# Editing a minibinder against the toxin RelE

The target was the addiction module toxin RelE, from Bacteria candidate phyla.

Target sequence: MNFDTAHDFERDCKRLAKRYRSLEEDIGELKKVLALFPIGNGKHFATLVETDMVKIVKARLFCRYLKGSSLRVIYAYNEEAEHINFIELYFKGDQEMEDETRIKAYLKI

Starting binder sequence: SLLAEAFVLFEDIFNGSLQGFVKFMYYNLGELSADQAETLLGFVAEGDITFEELAEKMEANEEDFSDIDFDEFAETLFKLFEQLQ

In silico complex, binder last:
Amino acid sequence: MNFDTAHDFERDCKRLAKRYRSLEEDIGELKKVLALFPIGNGKHFATLVETDMVKIVKARLFCRYLKGSSLRVIYAYNEEAEHINFIELYFKGDQEMEDETRIKAYLKI
Amino acid sequence: SLLAEAFVLFEDIFNGSLQGFVKFMYYNLGELSADQAETLLGFVAEGDITFEELAEKMEANEEDFSDIDFDEFAETLFKLFEQLQ
Repeated sequence: MNFDTAHDFERDCKRLAKRYRSLEEDIGELKKVLALFPIGNGKHFATLVETDMVKIVKARLFCRYLKGSSLRVIYAYNEEAEHINFIELYFKGDQEMEDETRIKAYLKI
Repeated sequence: SLLAEAFVLFEDIFNGSLQGFVKFMYYNLGELSADQAETLLGFVAEGDITFEELAEKMEANEEDFSDIDFDEFAETLFKLFEQLQ
């Protein structure tokens, strides 16, 4: 499994890491799980968009020191390429929903 | 127990990491809440326990896990393990 990050995701991480000191570790643990099952099972995952090439997925990031699953990760999974690209990270308290313009830009629509 | 048998299967996949296994269960078994995963991580932090002992602690803590059918939970883990083979 190959992982990449968008520039906007890197910016999200830098901003949120100031509030959430375990963030880098928590994302690293998510990567290990996604390497086994690129789209998880159950209520902590939602497929937002599915095309012939790519699935855009929202995951509730596990954060040990935040009660509940308040952080959301948006990623693109390309099964044929065995590739995951992280698009967005946000705190649900700051933002109710994902930024659709990033998803549209990724999908070129 | 069935649950303990299921947990032990994942020891090699996670290279003995109970923390990694608990987070895997959070992401892949939708029955497990974030609060329940934190409870399991609390058991891991208490000391040197095995995968079998973690399952036993989960089963012994019926109040925190009363909404989970342990046999169904174990069967889901067996199915996930088979998919990784």

However plausible they look, all structures and binding effects here were computed, not measured.

## Design 1: Y26I

With Y26I, the design ranked far worse than the start, which remained the current lead. On binder helix 2, Tyr26 had rested against the target's His44 and Phe62, hydrogen bonding to His44 and the backbone of Arg60. Isoleucine offered neither a ring nor a hydroxyl, a likely reason for the drop, although the edited binder could not be placed reliably.

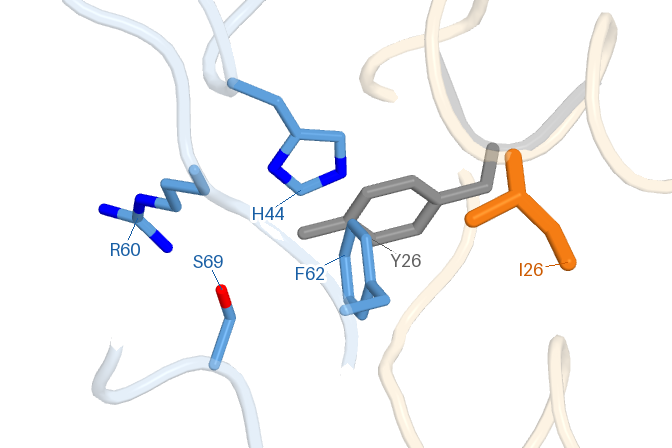
Y26I near target His44, Arg60, Phe62 and Ser69, with the old side chain gray, the new one orange and target residues blue. Dashes in these pictures mark polar contacts in a single prediction; a bond that most other predictions lack is treated as absent in the text.

## Design 2: F24E

F24E sent computed binding sharply down and was discarded. The binder's Phe24, also on helix 2, had covered a hydrophobic patch formed by target Val33, Leu36 and Phe37. No dependable complex emerged with glutamate, but burying a charge there would probably cost it its surrounding water and offer no polar partner in return.

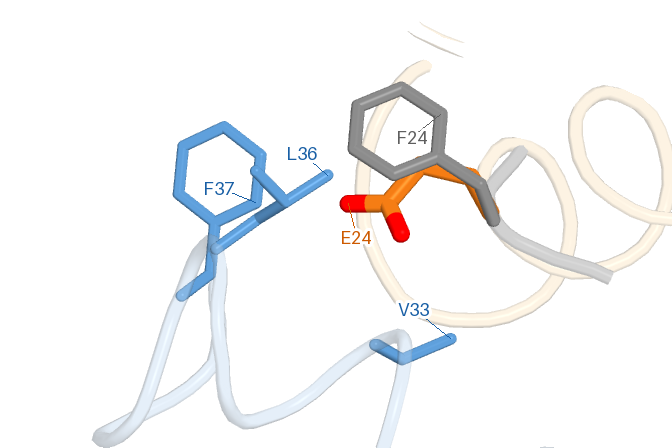
F24E beside target Val33, Leu36 and Phe37.

## Design 3: N28R/Q83M

The pair N28R/Q83M ranked worse than the start and was not kept. Binder Asn28 on helix 2 and Gln83 on helix 5 had both touched target Phe37. Arginine added length and charge, while methionine removed a polar amide. Their placement was uncertain, and neither edit could be blamed individually.

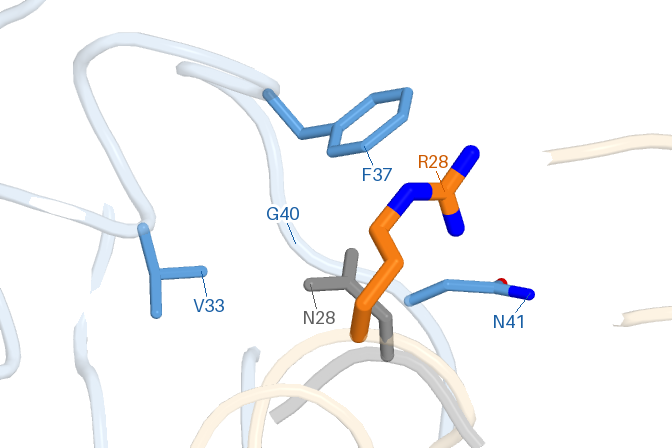
N28R with target Val33, Phe37, Gly40 and Asn41.

## Design 4: I68F/L80E

Computed binding fell steeply with I68F/L80E, so the start stayed the current lead. The binder's loop residue Ile68 had made no consistent target contact, whereas Leu80 on helix 5 had leaned on target Phe37. A charge beside that ring seemed the likelier problem, but the edits came together and gave no trustworthy bound structure.

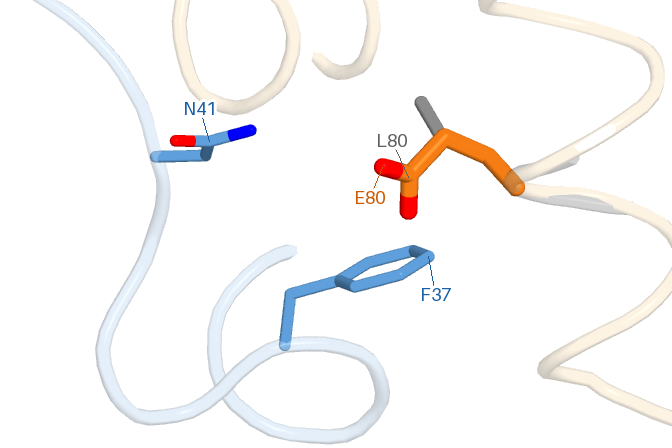
L80E next to target Phe37 and Asn41.

## Design 5: Y27W

Y27W ranked far worse and was set aside. Tyr27, on binder helix 2, had nestled among target Leu30, Val33, Phe45 and Phe62, with a hydrogen bond to the Phe62 backbone. Tryptophan is also aromatic, but it is bulkier and lacks the hydroxyl. It may have fitted this pocket poorly, though its position could not be established.

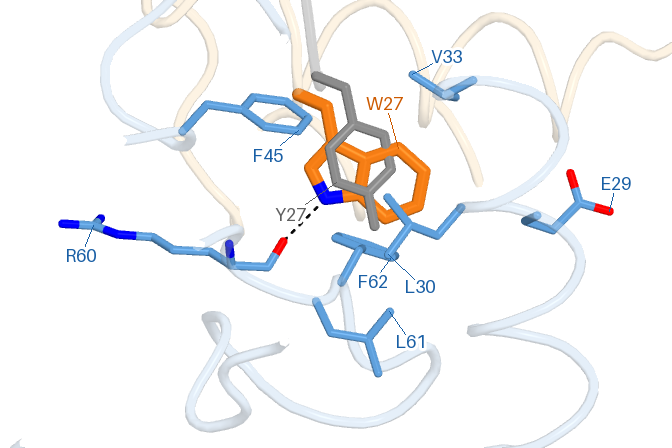
Y27W among target Glu29, Leu30, Val33, Phe45, Arg60, Leu61 and Phe62.

## Design 6: G30D

Computed binding went up with G30D, and this design became the current lead. Gly30, in the binder loop after helix 2, had only grazed target Asn41, Gly42 and Lys43. Aspartate settled against Gly42 and Lys43, hydrogen bonding to Lys43 through its own backbone and to the Lys43 backbone through its side chain. These bonds plausibly anchored one loop to the other.

Elsewhere, binder Ile13 reached target Leu36, and binder Asn28 shifted from target Phe37 to Asn41. The binder's Tyr26 traded its side-chain hydrogen bonds for a backbone bond to target His44.

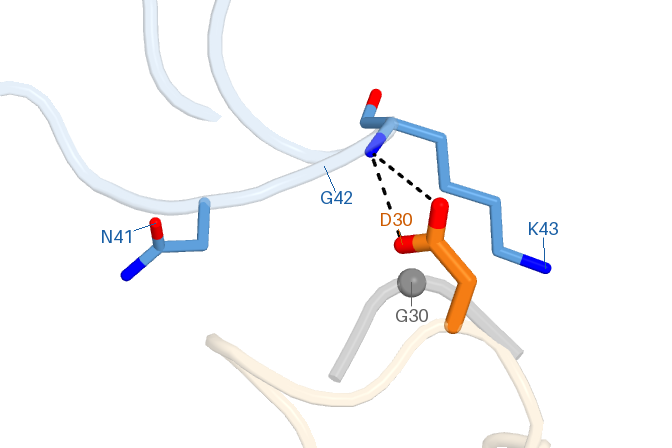
G30D alongside target Asn41, Gly42 and Lys43.

## Design 7: E38H

Adding E38H made the design rank far worse than the current lead, so glutamate stayed. Glu38 on binder helix 3 had lain against target Phe62. Histidine kept that contact, touched target Arg64 and hydrogen bonded to the backbones of Cys63 and Arg64. The contacts did not explain the drop: a busier interface need not rank better.

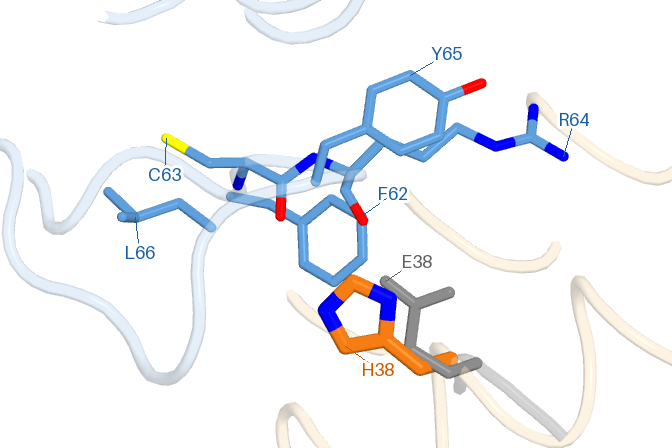
E38H with target Phe62, Cys63, Arg64, Tyr65 and Leu66.

## Design 8: K23Y

K23Y ranked far better and joined G30D in the current lead. Lys23 on binder helix 2 had contacted target Glu29 and Phe62. Tyrosine preserved those contacts and added a hydrogen bond to target Asp26. Binder Gln19 also engaged target Glu29, and binder Ala34 met target Phe62. A rigid ring with a polar tip probably suited this mixed aromatic and acidic surface better than flexible lysine, despite lysine's complementary charge.

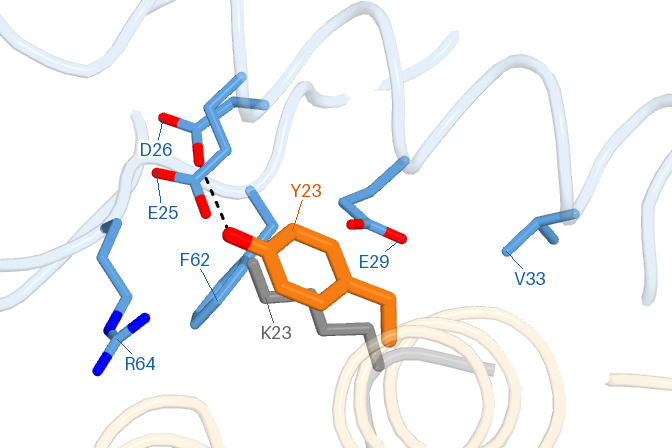
K23Y near target Glu25, Asp26, Glu29, Val33, Phe62 and Arg64.

## Design 9: E38S/L80F

With E38S/L80F, computed binding went down, and neither edit was carried forward. In the current lead, binder Glu38 lay against target Phe62 and Tyr65 and hydrogen bonded to the Tyr65 backbone. Serine only brushed target Phe62 and Arg64, and binder Ala34 lost Phe62. Binder Phe80 retained leucine's contact with target Phe37 and added Asn41. The shorter reach at position 38 may have mattered, but it was not tested alone.

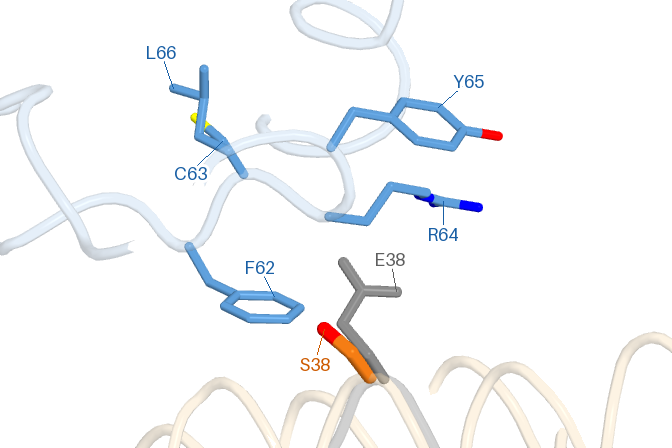
E38S beside target Phe62, Cys63, Arg64, Tyr65 and Leu66.

## Design 10: A37I/L80F

The design carrying A37I/L80F ranked far worse and was dropped. Both enlarged binder residues kept their partners, with Ile37 on helix 3 against target Phe62, and Phe80 against target Phe37. However, binder Phe24 lost target Val33 and Leu36, and binder Asn28 moved from target Asn41 to Phe37. Extra bulk at either site may have disturbed the fit of helix 2.

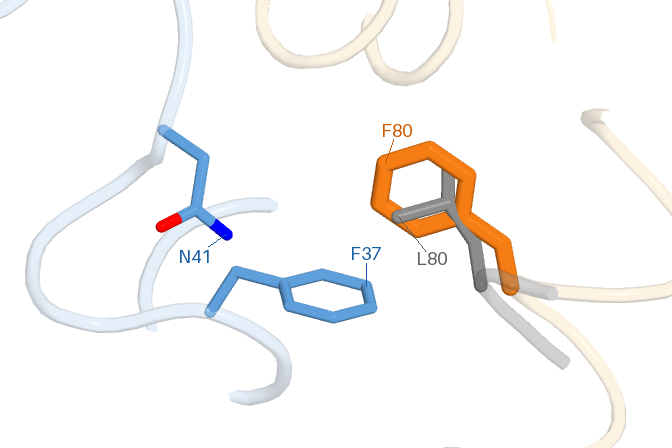
L80F near target Phe37 and Asn41.

## Design 11: Y26N/A37K

Y26N/A37K drove computed binding far down, leaving the current lead unchanged. Binder Asn26 still touched target Phe62 but lost tyrosine's hold on His44. Binder Lys37 scarcely met target Phe62, where alanine had fitted. Hydrogen bonds from binder Tyr23 to target Asp26 and from the binder's Asp30 backbone to target Lys43 also vanished. A new salt bridge between binder Asp35 and target Lys67 apparently could not compensate, and either edit could have been responsible.

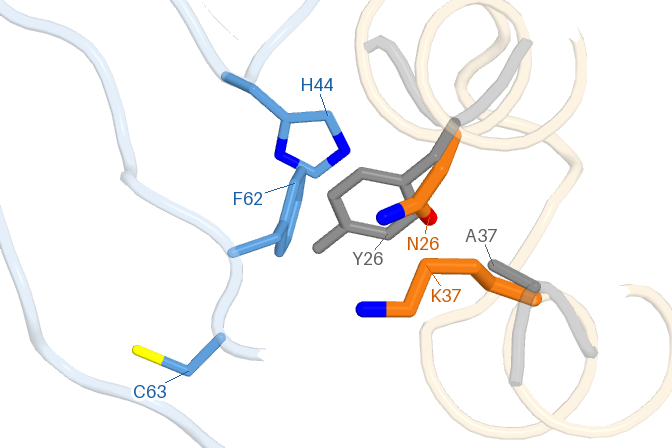
Y26N/A37K with target His44, Phe62 and Cys63.

## Design 12: D30G

The reversal D30G ranked far worse, so aspartate was retained. Glycine left the binder loop merely skimming target Gly42 and Lys43, without the hydrogen bonds to Lys43. Binder Tyr26 regained its side-chain bond to target His44, but that did not rescue the design. The loop anchor thus seemed to matter even with K23Y present.

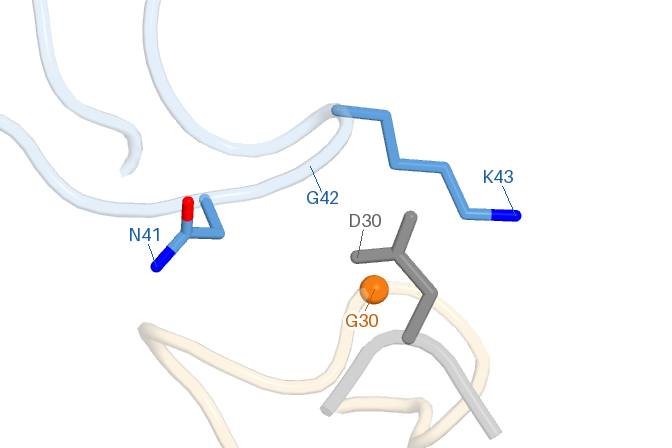
D30G next to target Asn41, Gly42 and Lys43.

## Design 13: N28Y

Computed binding dropped heavily with N28Y, which was rejected. Binder Asn28 had hydrogen bonded to both the side chain and the backbone of target Asn41. Tyrosine instead spread over target Val33, Phe37, Gly40 and Phe45 and bonded to the Phe37 backbone. Meanwhile, binder Phe24 lost target Leu36, and binder Asp30 lost target Gly42. The ring may have crowded its neighbours, a reading compatible with the earlier design containing N28R.

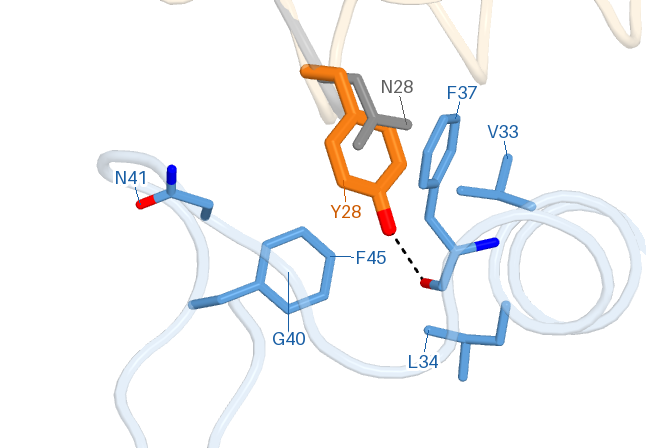
N28Y among target Val33, Leu34, Phe37, Gly40, Asn41 and Phe45.

## Design 14: Q19E/D30G

Together, Q19E/D30G ranked far worse, and the current lead stood. Gln19 on binder helix 2 had hydrogen bonded to target Glu25 and Glu29; glutamate formed a salt bridge with target Arg64 instead. Binder Gly30 again gave up the bonds to target Lys43, while binder Tyr27 lost its packing against target Phe62. D30G alone had already caused a large drop, so the part played by Q19E was unclear.

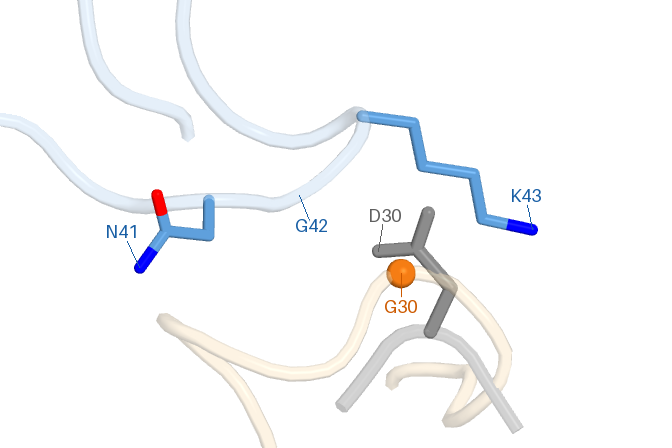
D30G with target Asn41, Gly42 and Lys43.

## Design 15: Q19E

On its own, Q19E ranked worse and was not adopted. Binder Glu19 again paired with target Arg64, but its negative charge sat close to target Glu25 and Glu29, the former partners of glutamine. Repulsion and the loss of an amide hydrogen-bond donor probably outweighed the salt bridge. Binder Ala34 also slipped off target Phe62.

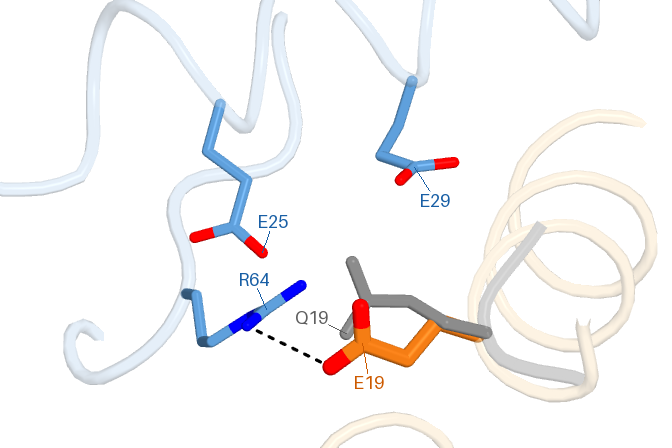
Q19E beside target Glu25, Glu29 and Arg64.

## Design 16: G20S/A45D

G20S/A45D brought computed binding up, and both edits entered the current lead. On binder helix 2, Gly20 had hardly reached target Glu29, whereas serine hydrogen bonded to Glu29 and Lys32. On helix 3, Ala45 had lacked a steady partner, whereas aspartate formed a salt bridge with target Arg64. These polar links apparently outweighed losses elsewhere, including binder Phe24's contact with target Val33, but neither edit could be credited separately.

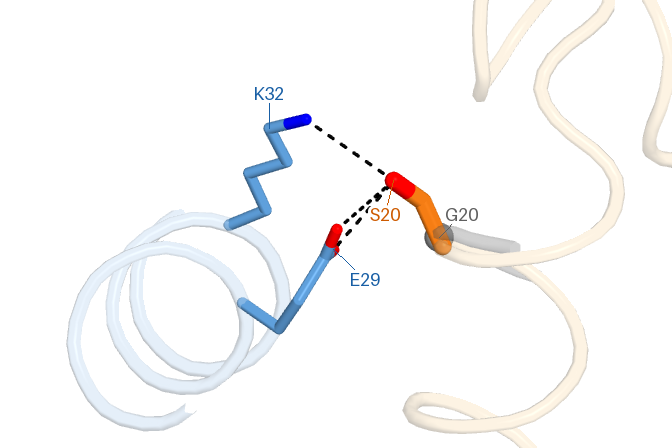
G20S near target Glu29 and Lys32.

## The final design

Design 16 was the best overall. It carried G20S/K23Y/G30D/A45D, ranked far better than the start and had a confidently predicted interface.

Final binder sequence: SLLAEAFVLFEDIFNGSLQSFVYFMYYNLDELSADQAETLLGFVDEGDITFEELAEKMEANEEDFSDIDFDEFAETLFKLFEQLQ

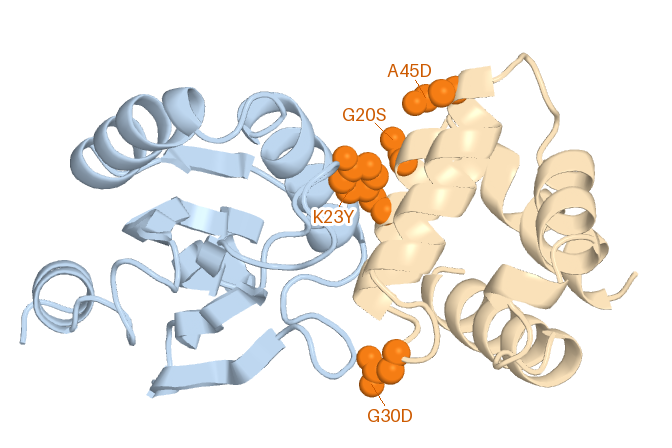
The whole final complex, with the target pale blue, the binder pale orange and side chains that differ from the start as orange spheres.

## What RelE wanted from a binder

The predictions favored an aromatic face on binder helix 2. Tyr23, Tyr26 and Tyr27 gathered around target Phe62, while Phe24 covered target Leu36 and Phe37. Binder Ile13, Phe14, Leu80, Gln83 and Leu84 completed the cover of that hydrophobic patch. From helix 3, Ala34, Ala37, Glu38 and Leu41 also met target Phe62.

Around this core, the better-ranked designs had polar side chains matched to their surroundings. Binder Gln19 offered a neutral amide to target Glu25 and Glu29, compact Asn28 bonded to target Asn41, and Asp30 held the target loop at Gly42 and Lys43. The binder's Ser20 and Asp45 were favored as a pair, the first reaching target Glu29 and Lys32 and the second target Arg64.

The predictions disfavored negative charge at binder positions 19 and 24, isoleucine at 26, tryptophan at 27, tyrosine at 28, glycine at 30 and histidine at 38. Larger residues at 37, serine at 38, and glutamate or phenylalanine at 80 were also suspect, though tested only alongside other edits. New contacts alone were no guarantee that computed binding would go up, so the predictions favored keeping the aromatic core intact and adding well-matched polar groups around it.